# Reading a nanobody interface on a bacterial acyltransferase

The nanobody studied here covers a patch of short strands and loops on a bacterial acyltransferase, where charged side chains border a small nonpolar area. Everything said about structure and binding comes from computational prediction, without measurement.

Target: MNLRSTARSNPLGPNHPVIISTRRAGARLTIGDDFGMTGGSLVCDERISIGDRVWVGANTVIADTDFHPLQPQQRKAAPLDAKTAPIAIADDVFIGMDALILKGVSIGAGAVIGAGSVLRRDVPAGAIVAGNPAVVVGELTD

Starting nanobody: QVQLVESGGGLVQVGGSLRLSCVVSGSFSINKPIGWYRQAPGKRREMVADIFSPTRIDYAGSVKGRFTISRDNAKKTSYLQMNNVKPEDTGVYYCRLFTIDNYWGQGTQVTVSS

Predicted starting complex, target first:
Amino acid sequence: MNLRSTARSNPLGPNHPVIISTRRAGARLTIGDDFGMTGGSLVCDERISIGDRVWVGANTVIADTDFHPLQPQQRKAAPLDAKTAPIAIADDVFIGMDALILKGVSIGAGAVIGAGSVLRRDVPAGAIVAGNPAVVVGELTD
Amino acid sequence: QVQLVESGGGLVQVGGSLRLSCVVSGSFSINKPIGWYRQAPGKRREMVADIFSPTRIDYAGSVKGRFTISRDNAKKTSYLQMNNVKPEDTGVYYCRLFTIDNYWGQGTQVTVSS
Repeated sequence: MNLRSTARSNPLGPNHPVIISTRRAGARLTIGDDFGMTGGSLVCDERISIGDRVWVGANTVIADTDFHPLQPQQRKAAPLDAKTAPIAIADDVFIGMDALILKGVSIGAGAVIGAGSVLRRDVPAGAIVAGNPAVVVGELTD
Repeated sequence: QVQLVESGGGLVQVGGSLRLSCVVSGSFSINKPIGWYRQAPGKRREMVADIFSPTRIDYAGSVKGRFTISRDNAKKTSYLQMNNVKPEDTGVYYCRLFTIDNYWGQGTQVTVSS
């Protein structure tokens, strides 16, 4: 695992140190071998599984929670009672800088997530996705 | 719409074995992870095992080395092989499909007797 939290470790420099949070009882984060991340945040309130050789570009956020309820009355009554859904990131995934990986997303092996992308839906193995919401824009070829 | 049905629960002697099955029906991506959870009376539901892919399997520390999770995508079924069971393994076992909508089965009772 390689967590780059200082400016010397990446030419883009992190906007803050890497933050890894498991905030709820029973939250489970698993990360495979050769994981790399520069700045950014992993917020796991339920379940995040990250495979081997996953590289995460500068300042990307991966969160399996809405952080707060979406309905205003629920948010007033219980502000920390947010919906969660698991995130799965398979082996050999590359995630560009400043991406947002939202709850319930599965990313297939070898996929490439373009910088600045917002993932709200699953990404097929080997796909190249970009945008907000992210859409398939290509496929990785040898 | 997704439905999950667990089966294979029952009475098992300490040190024995039991195999649980979870059949998933309805529309879903066949690549979504499946998890097994259990709940003993008076306790919160706890993770037992999950399988994200053939190479991404995780176990709770209390069952590691004794339980094995697997899946058969053609049958849309996950299995939990429970070996060398202990009294603390007693509870209702649930399977779960890891989607945004958080689908759960109805549960199957496992009772470990001495």

Residues are numbered sequentially along each chain, not by an antibody scheme. Each candidate alters the working design, the best nanobody so far, and is compared with it. Changes are always in the binder.

## R56V and D58E

In CDR2, Arg56 lies against target Gly51 and forms a salt bridge with Asp52, while Asp58 pairs with target Arg28 and Arg47. The R56V and D58E changes are predicted to hurt binding greatly. No reliable pose emerges. Valine loses a charge and glutamate moves one outward, so either could be responsible.

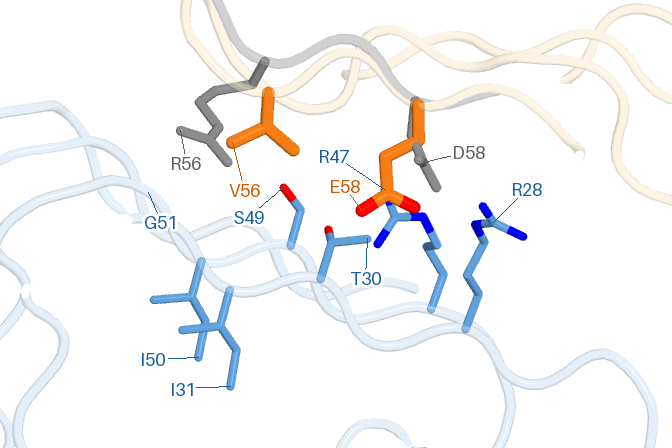
R56V and D58E overlaid on the earlier pose near target Arg28, Arg47 and Gly51, with old side chains gray, new ones orange and target residues blue. Only one of the repeated predictions is pictured each time, with dashes for its possible hydrogen bonds; some don't hold up in repeat predictions, and the text doesn't count them.

## F52L and N102D

Phe52 in CDR2 rests on target Arg47, Ser49 and Ala88, and Asn102 in CDR3 hydrogen-bonds to the backbone of target Thr84. Consider F52L with N102D: predicted affinity is sharply lowered. The complex is too uncertain to show whether the missing ring or the added charge matters more.

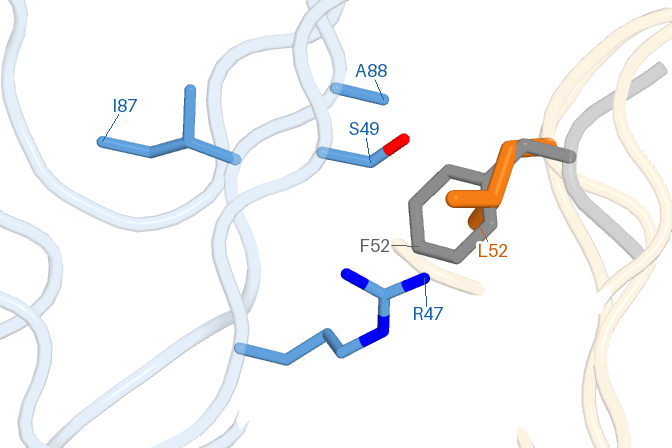
F52L beside target Arg47, Ser49 and Ala88.

## R56I

This candidate alters only Arg56, the partner of target Gly51 and Asp52. In terms of predicted binding, R56I is a step backward. There is no dependable pose, but a branched hydrocarbon probably suits this polar, acidic edge poorly.

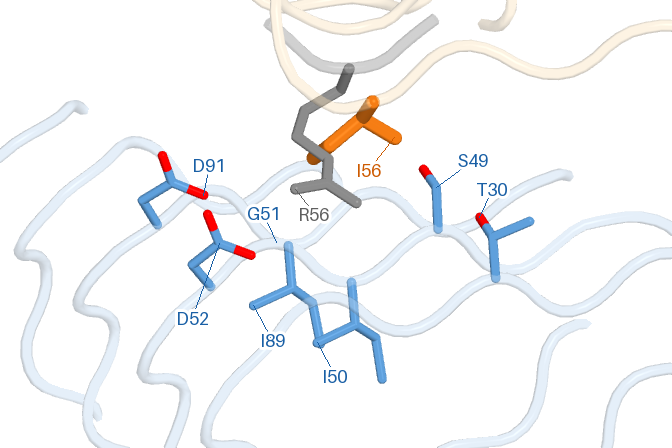
R56I near target Gly51, Asp52 and Asp91.

## D50G, R56T and R96K

Asp50 in CDR2 pairs with target Arg47, Arg56 with target Asp52, and Arg96 in CDR3 with target Glu46. With D50G, R56T and R96K, computed affinity falls steeply. The pose is unresolved. Removing two charged partners at once is a plausible cause.

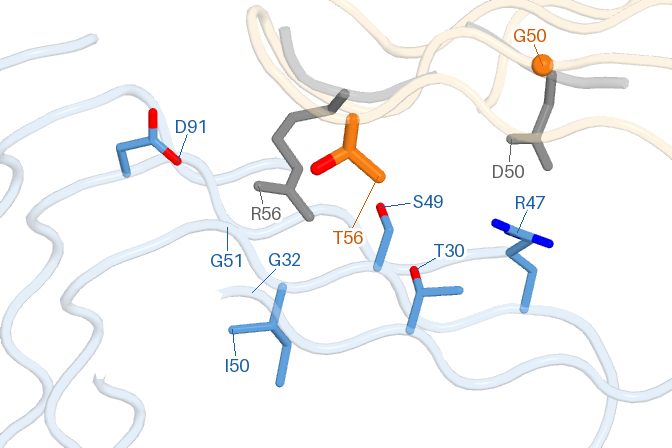
R56T and D50G near target Arg47, Ser49 and Gly51.

## R96L

Besides pairing with target Glu46, Arg96 leans on target Pro86. The R96L variant is predicted to be a much weaker binder, and it has no trustworthy pose. Leucine may fit poorly beside the glutamate, which need not mean that arginine is required.

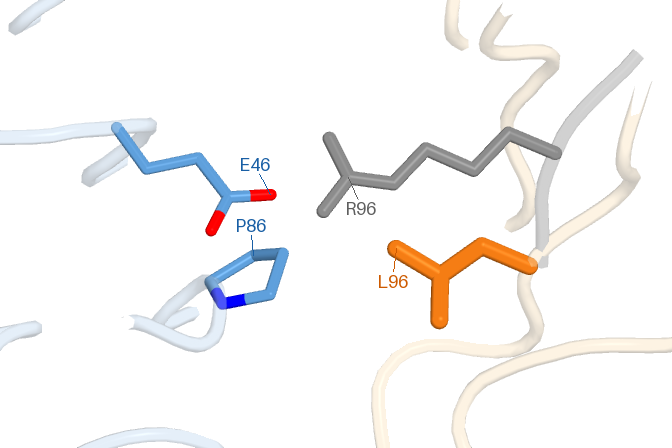
R96L beside target Glu46 and Pro86.

## K32Y

Lys32 in CDR1 hydrogen-bonds to target Ser106 and forms a salt bridge with Asp122. The K32Y change hurts modelled binding. Its placement is uncertain, but tyrosine cannot supply the positive charge that likely suits Asp122.

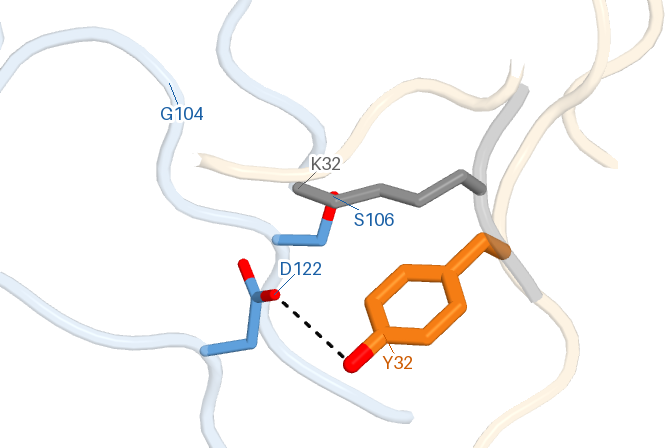
K32Y near target Ser106 and Asp122.

## T99F

Thr99 in CDR3 only grazes target Ala85 and Pro86. Consider T99F: expected affinity is greatly lowered. No convincing pose results, and the slight original contacts explain little. The ring may crowd or reshape the loop.

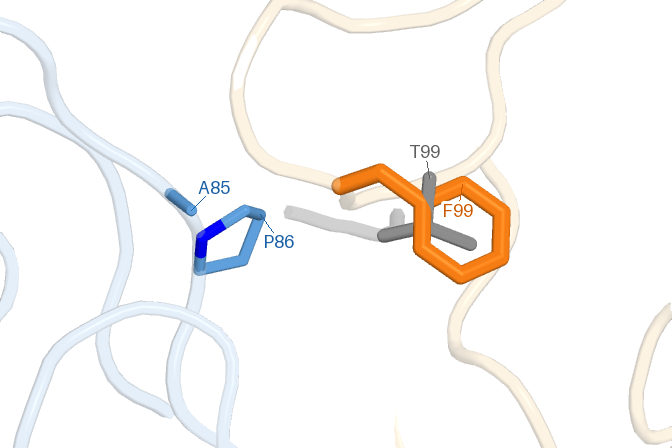
T99F overlaid on the earlier pose beside target Ala85 and Pro86.

## F98Y

Phe98 in CDR3 sits against target Arg47 and Pro86. In terms of predicted binding, F98Y is an improvement, and it enters the working design.

Tyr98 keeps the Pro86 contact but leaves Arg47. Binder Arg56 loses its bridge to target Asp52, and binder Ile100 loosens from target Gly104. These contacts do not explain the gain, though a hydroxyl may suit the polar surroundings.

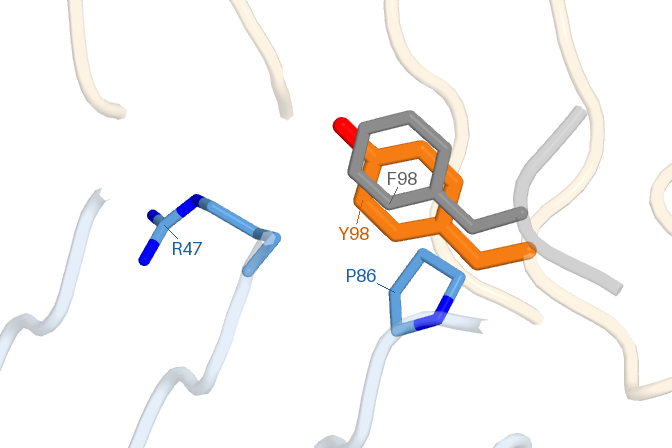
F98Y beside target Arg47 and Pro86.

## T99N and N102A

Thr99 now brushes target Ala85 and Gly104, while Asn102 touches Ala85 and bonds to the Thr84 backbone. With T99N and N102A, predicted affinity falls. Asn99 remains peripheral and Ala102 makes no lasting contact. The lost hydrogen bond may matter in this pose, but neither change is tested alone.

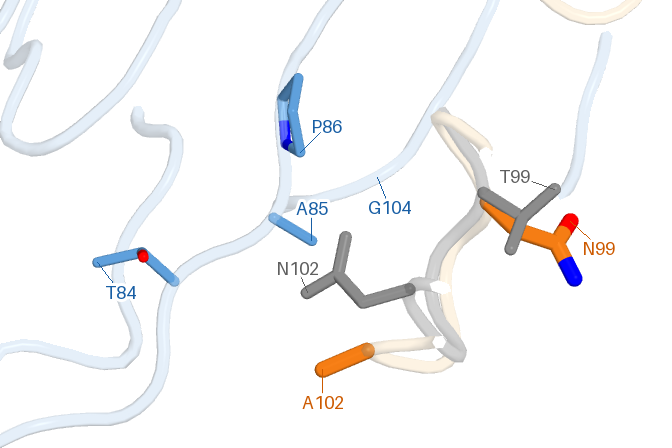
N102A and T99N near target Thr84, Ala85 and Gly104.

## F28V, F52L and T55K

Phe28 in CDR1 and Thr55 in CDR2 have no stable target contacts, whereas Phe52 covers target Arg47, Ser49 and Ala88. The F28V, F52L and T55K variant is modelled as a far weaker binder.

Leu52 reaches only Ser49, and Val28 and Lys55 stay unengaged. Although Arg56 regains target Asp52, reduced packing or altered loop shapes may outweigh that.

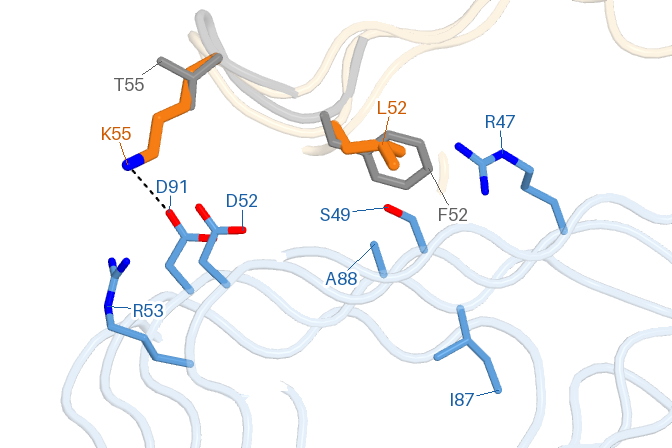
F52L and T55K near target Arg47, Ser49, Asp52 and Ala88.

## I30A and I100A

Ile30 in CDR1 has no steady partner, and Ile100 in CDR3 skims target Ala85, Lys103 and Gly104. The I30A and I100A changes are predicted to be roughly neutral for binding and are not kept.

Ala100 makes backbone hydrogen bonds with target Gly104 and Asp122 and packs against Arg121. Meanwhile binder Lys32 loses contacts with Ser106 and Asp122, possibly cancelling the benefit.

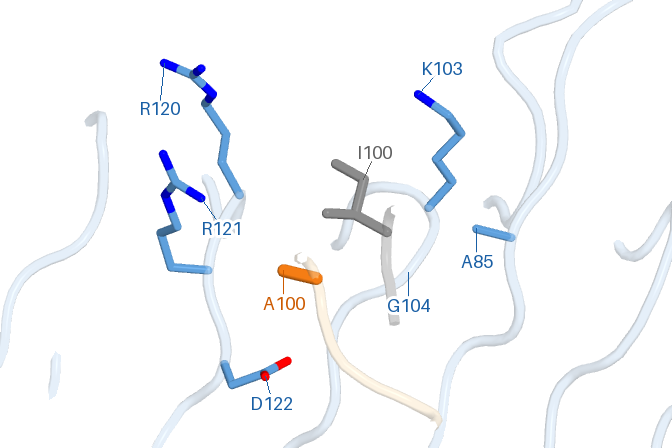
I100A near target Gly104, Arg121 and Asp122.

## F52L and N102G

Phe52 still spans target Arg47, Ser49 and Ala88, and Asn102 holds target Thr84 and Ala85. Consider F52L with N102G: computed affinity is lowered. Leu52 retains only Ser49 and Gly102 disengages, so this pose seems to give up useful contacts at both sites.

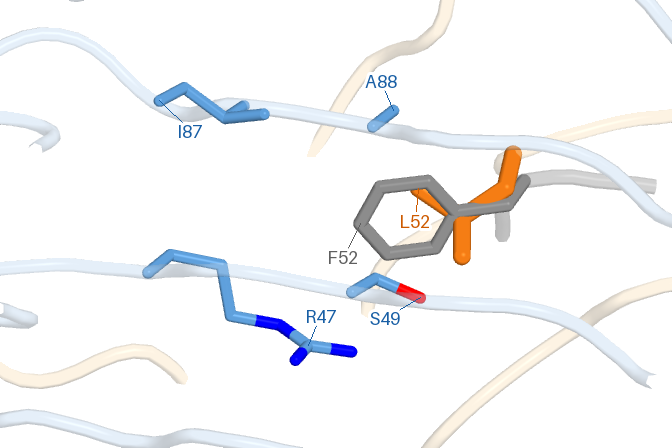
F52L beside target Arg47, Ser49 and Ala88.

## R96T and I100A

Arg96 engages target Glu46 and Pro86, while Ile100 lies loosely by target Gly104. In terms of predicted binding, R96T with I100A is a large improvement, and both join the working design.

The pose shifts. Thr96 has no steady target contact, but framework Tyr37 now packs against target Glu46, Arg47 and Pro86. Ala100 again engages Gly104, Arg121 and Asp122, at the same cost to Lys32.

Since I100A brings no net gain alongside I30A, R96T likely matters, though it is never tested alone. Small, polar threonine may let the surfaces settle together in a way that arginine and leucine do not.

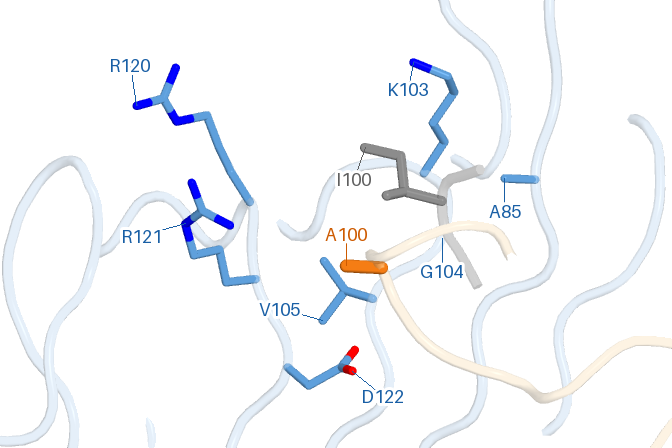
I100A beside target Gly104, Arg121 and Asp122.

## R56Q, Y59N and A100L

Arg56 now hydrogen-bonds to target Ser49 and the Ile89 backbone. The backbone of Tyr59 in CDR2 bonds to target Arg28, and Ala100 nestles by target Gly104, Arg121 and Asp122. With R56Q, Y59N and A100L, expected affinity falls sharply. No reliable pose is found. Glutamine's shorter, uncharged side chain or leucine's bulk could each contribute.

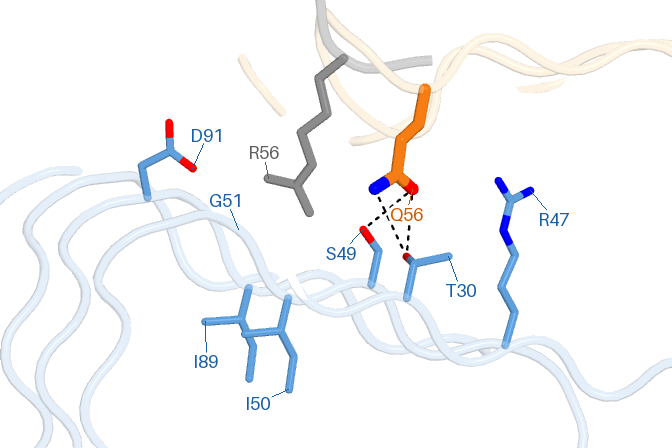
R56Q near target Ser49, Ile89 and Asp91.

## D50E and D101G

Asp50 pairs with target Arg47, while Asp101 in CDR3 sits near the like-charged target Asp122. The D50E and D101G variant is predicted to be a much weaker binder, with an uncertain pose. Glutamate may be too long for the salt bridge, or glycine may loosen CDR3.

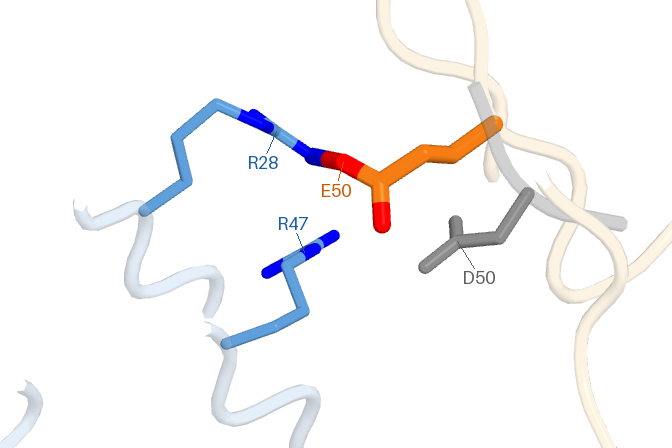
D50E near target Arg28 and Arg47.

## Y59F

Tyr59 meets target Arg28 through its backbone. The Y59F change is about neutral for predicted binding and is not kept. Phe59 preserves that bond, which suggests that the hydroxyl contributes little.

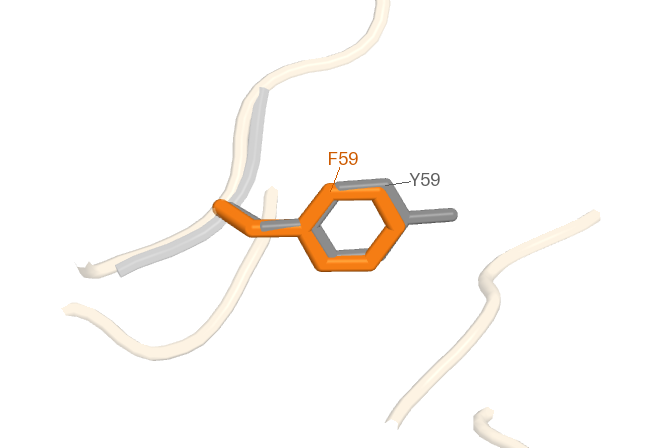
Y59F, with no target residue close enough to be drawn.

## F52L, D101K and N102G

Phe52 now touches target Ser49 and Ala88, Asp101 remains near target Asp122, and Asn102 only brushes target Ala85. Consider F52L, D101K and N102G together: modelled affinity is raised, and all three enter the working design.

Leu52 keeps Ser49, while Lys101 and Gly102 have no lasting partners. Arg56 trades its hydrogen bonds for a bridge to target Asp52, and framework Arg44 packs against target Asp81.

F52L with N102G lowers predicted affinity in the earlier pose, but here Phe52 and Asn102 have fewer contacts to lose. D101K may also relieve repulsion from Asp122. These explanations cannot be separated.

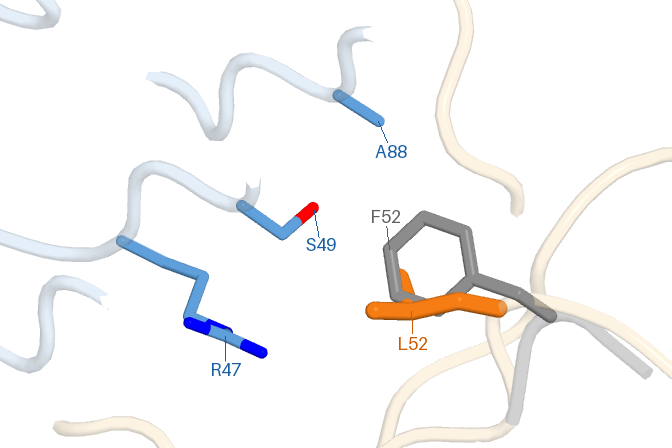
F52L near target Arg47, Ser49 and Ala88.

## L52K and R56T

Leu52 rests on target Ser49, and Arg56 bridges target Asp52 and Asp91. In terms of predicted binding, L52K with R56T is a large step backward. The pose is unreliable. Threonine cannot replace the salt bridges, and lysine may be repelled by target Arg47.

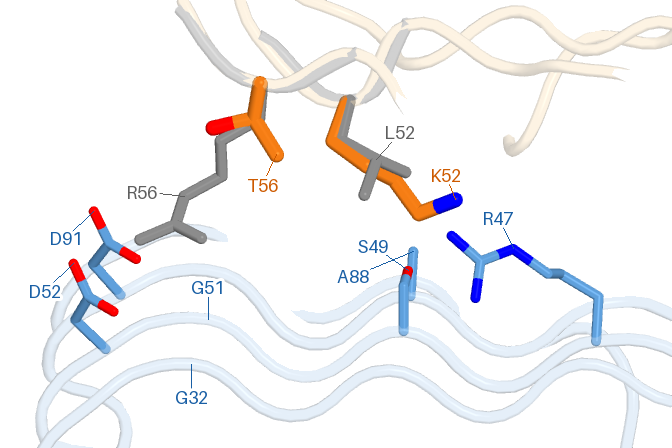
L52K and R56T overlaid on the earlier pose near target Arg47, Ser49, Asp52 and Asp91.

## The resulting design

The best design carries F52L, R96T, F98Y, I100A, D101K and N102G. It is predicted to bind far better than the starting nanobody, with a confidently modelled interface.

Final nanobody: QVQLVESGGGLVQVGGSLRLSCVVSGSFSINKPIGWYRQAPGKRREMVADILSPTRIDYAGSVKGRFTISRDNAKKTSYLQMNNVKPEDTGVYYCTLYTAKGYWGQGTQVTVSS

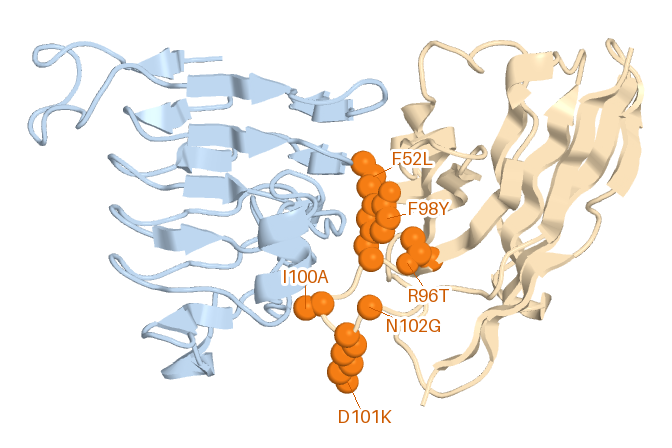
The final complex, with the target pale blue, the binder pale orange and side chains that differ from the start as orange spheres.

## What this target wants from a binder

The predictions favor matched charges. Binder Asp50 and Asp58 face target Arg47, with Asp58 also reaching Arg28. Binder Arg56 meets target Asp52 and Asp91, and Lys32 meets Asp122. Framework Arg44 and Arg45 pair with target Asp81 and Glu46. Every candidate replacing Lys32, Asp50, Arg56 or Asp58 fares worse, although only positions 32 and 56 are tested singly.

Around target Pro86, the models favor aromatic packing from binder Tyr37, Tyr98 and Trp104. Small residues at binder positions 96 and 100 appear to work together, with the Ala100 backbone bonding to target Gly104 and Asp122. Position 59 accepts either tyrosine or phenylalanine, while Leu52 and Gly102 are favored only in the shifted pose alongside Lys101.

The predictions argue against leucine at binder position 96, a bulky ring at 99 and, more tentatively, an acid at 101 facing target Asp122.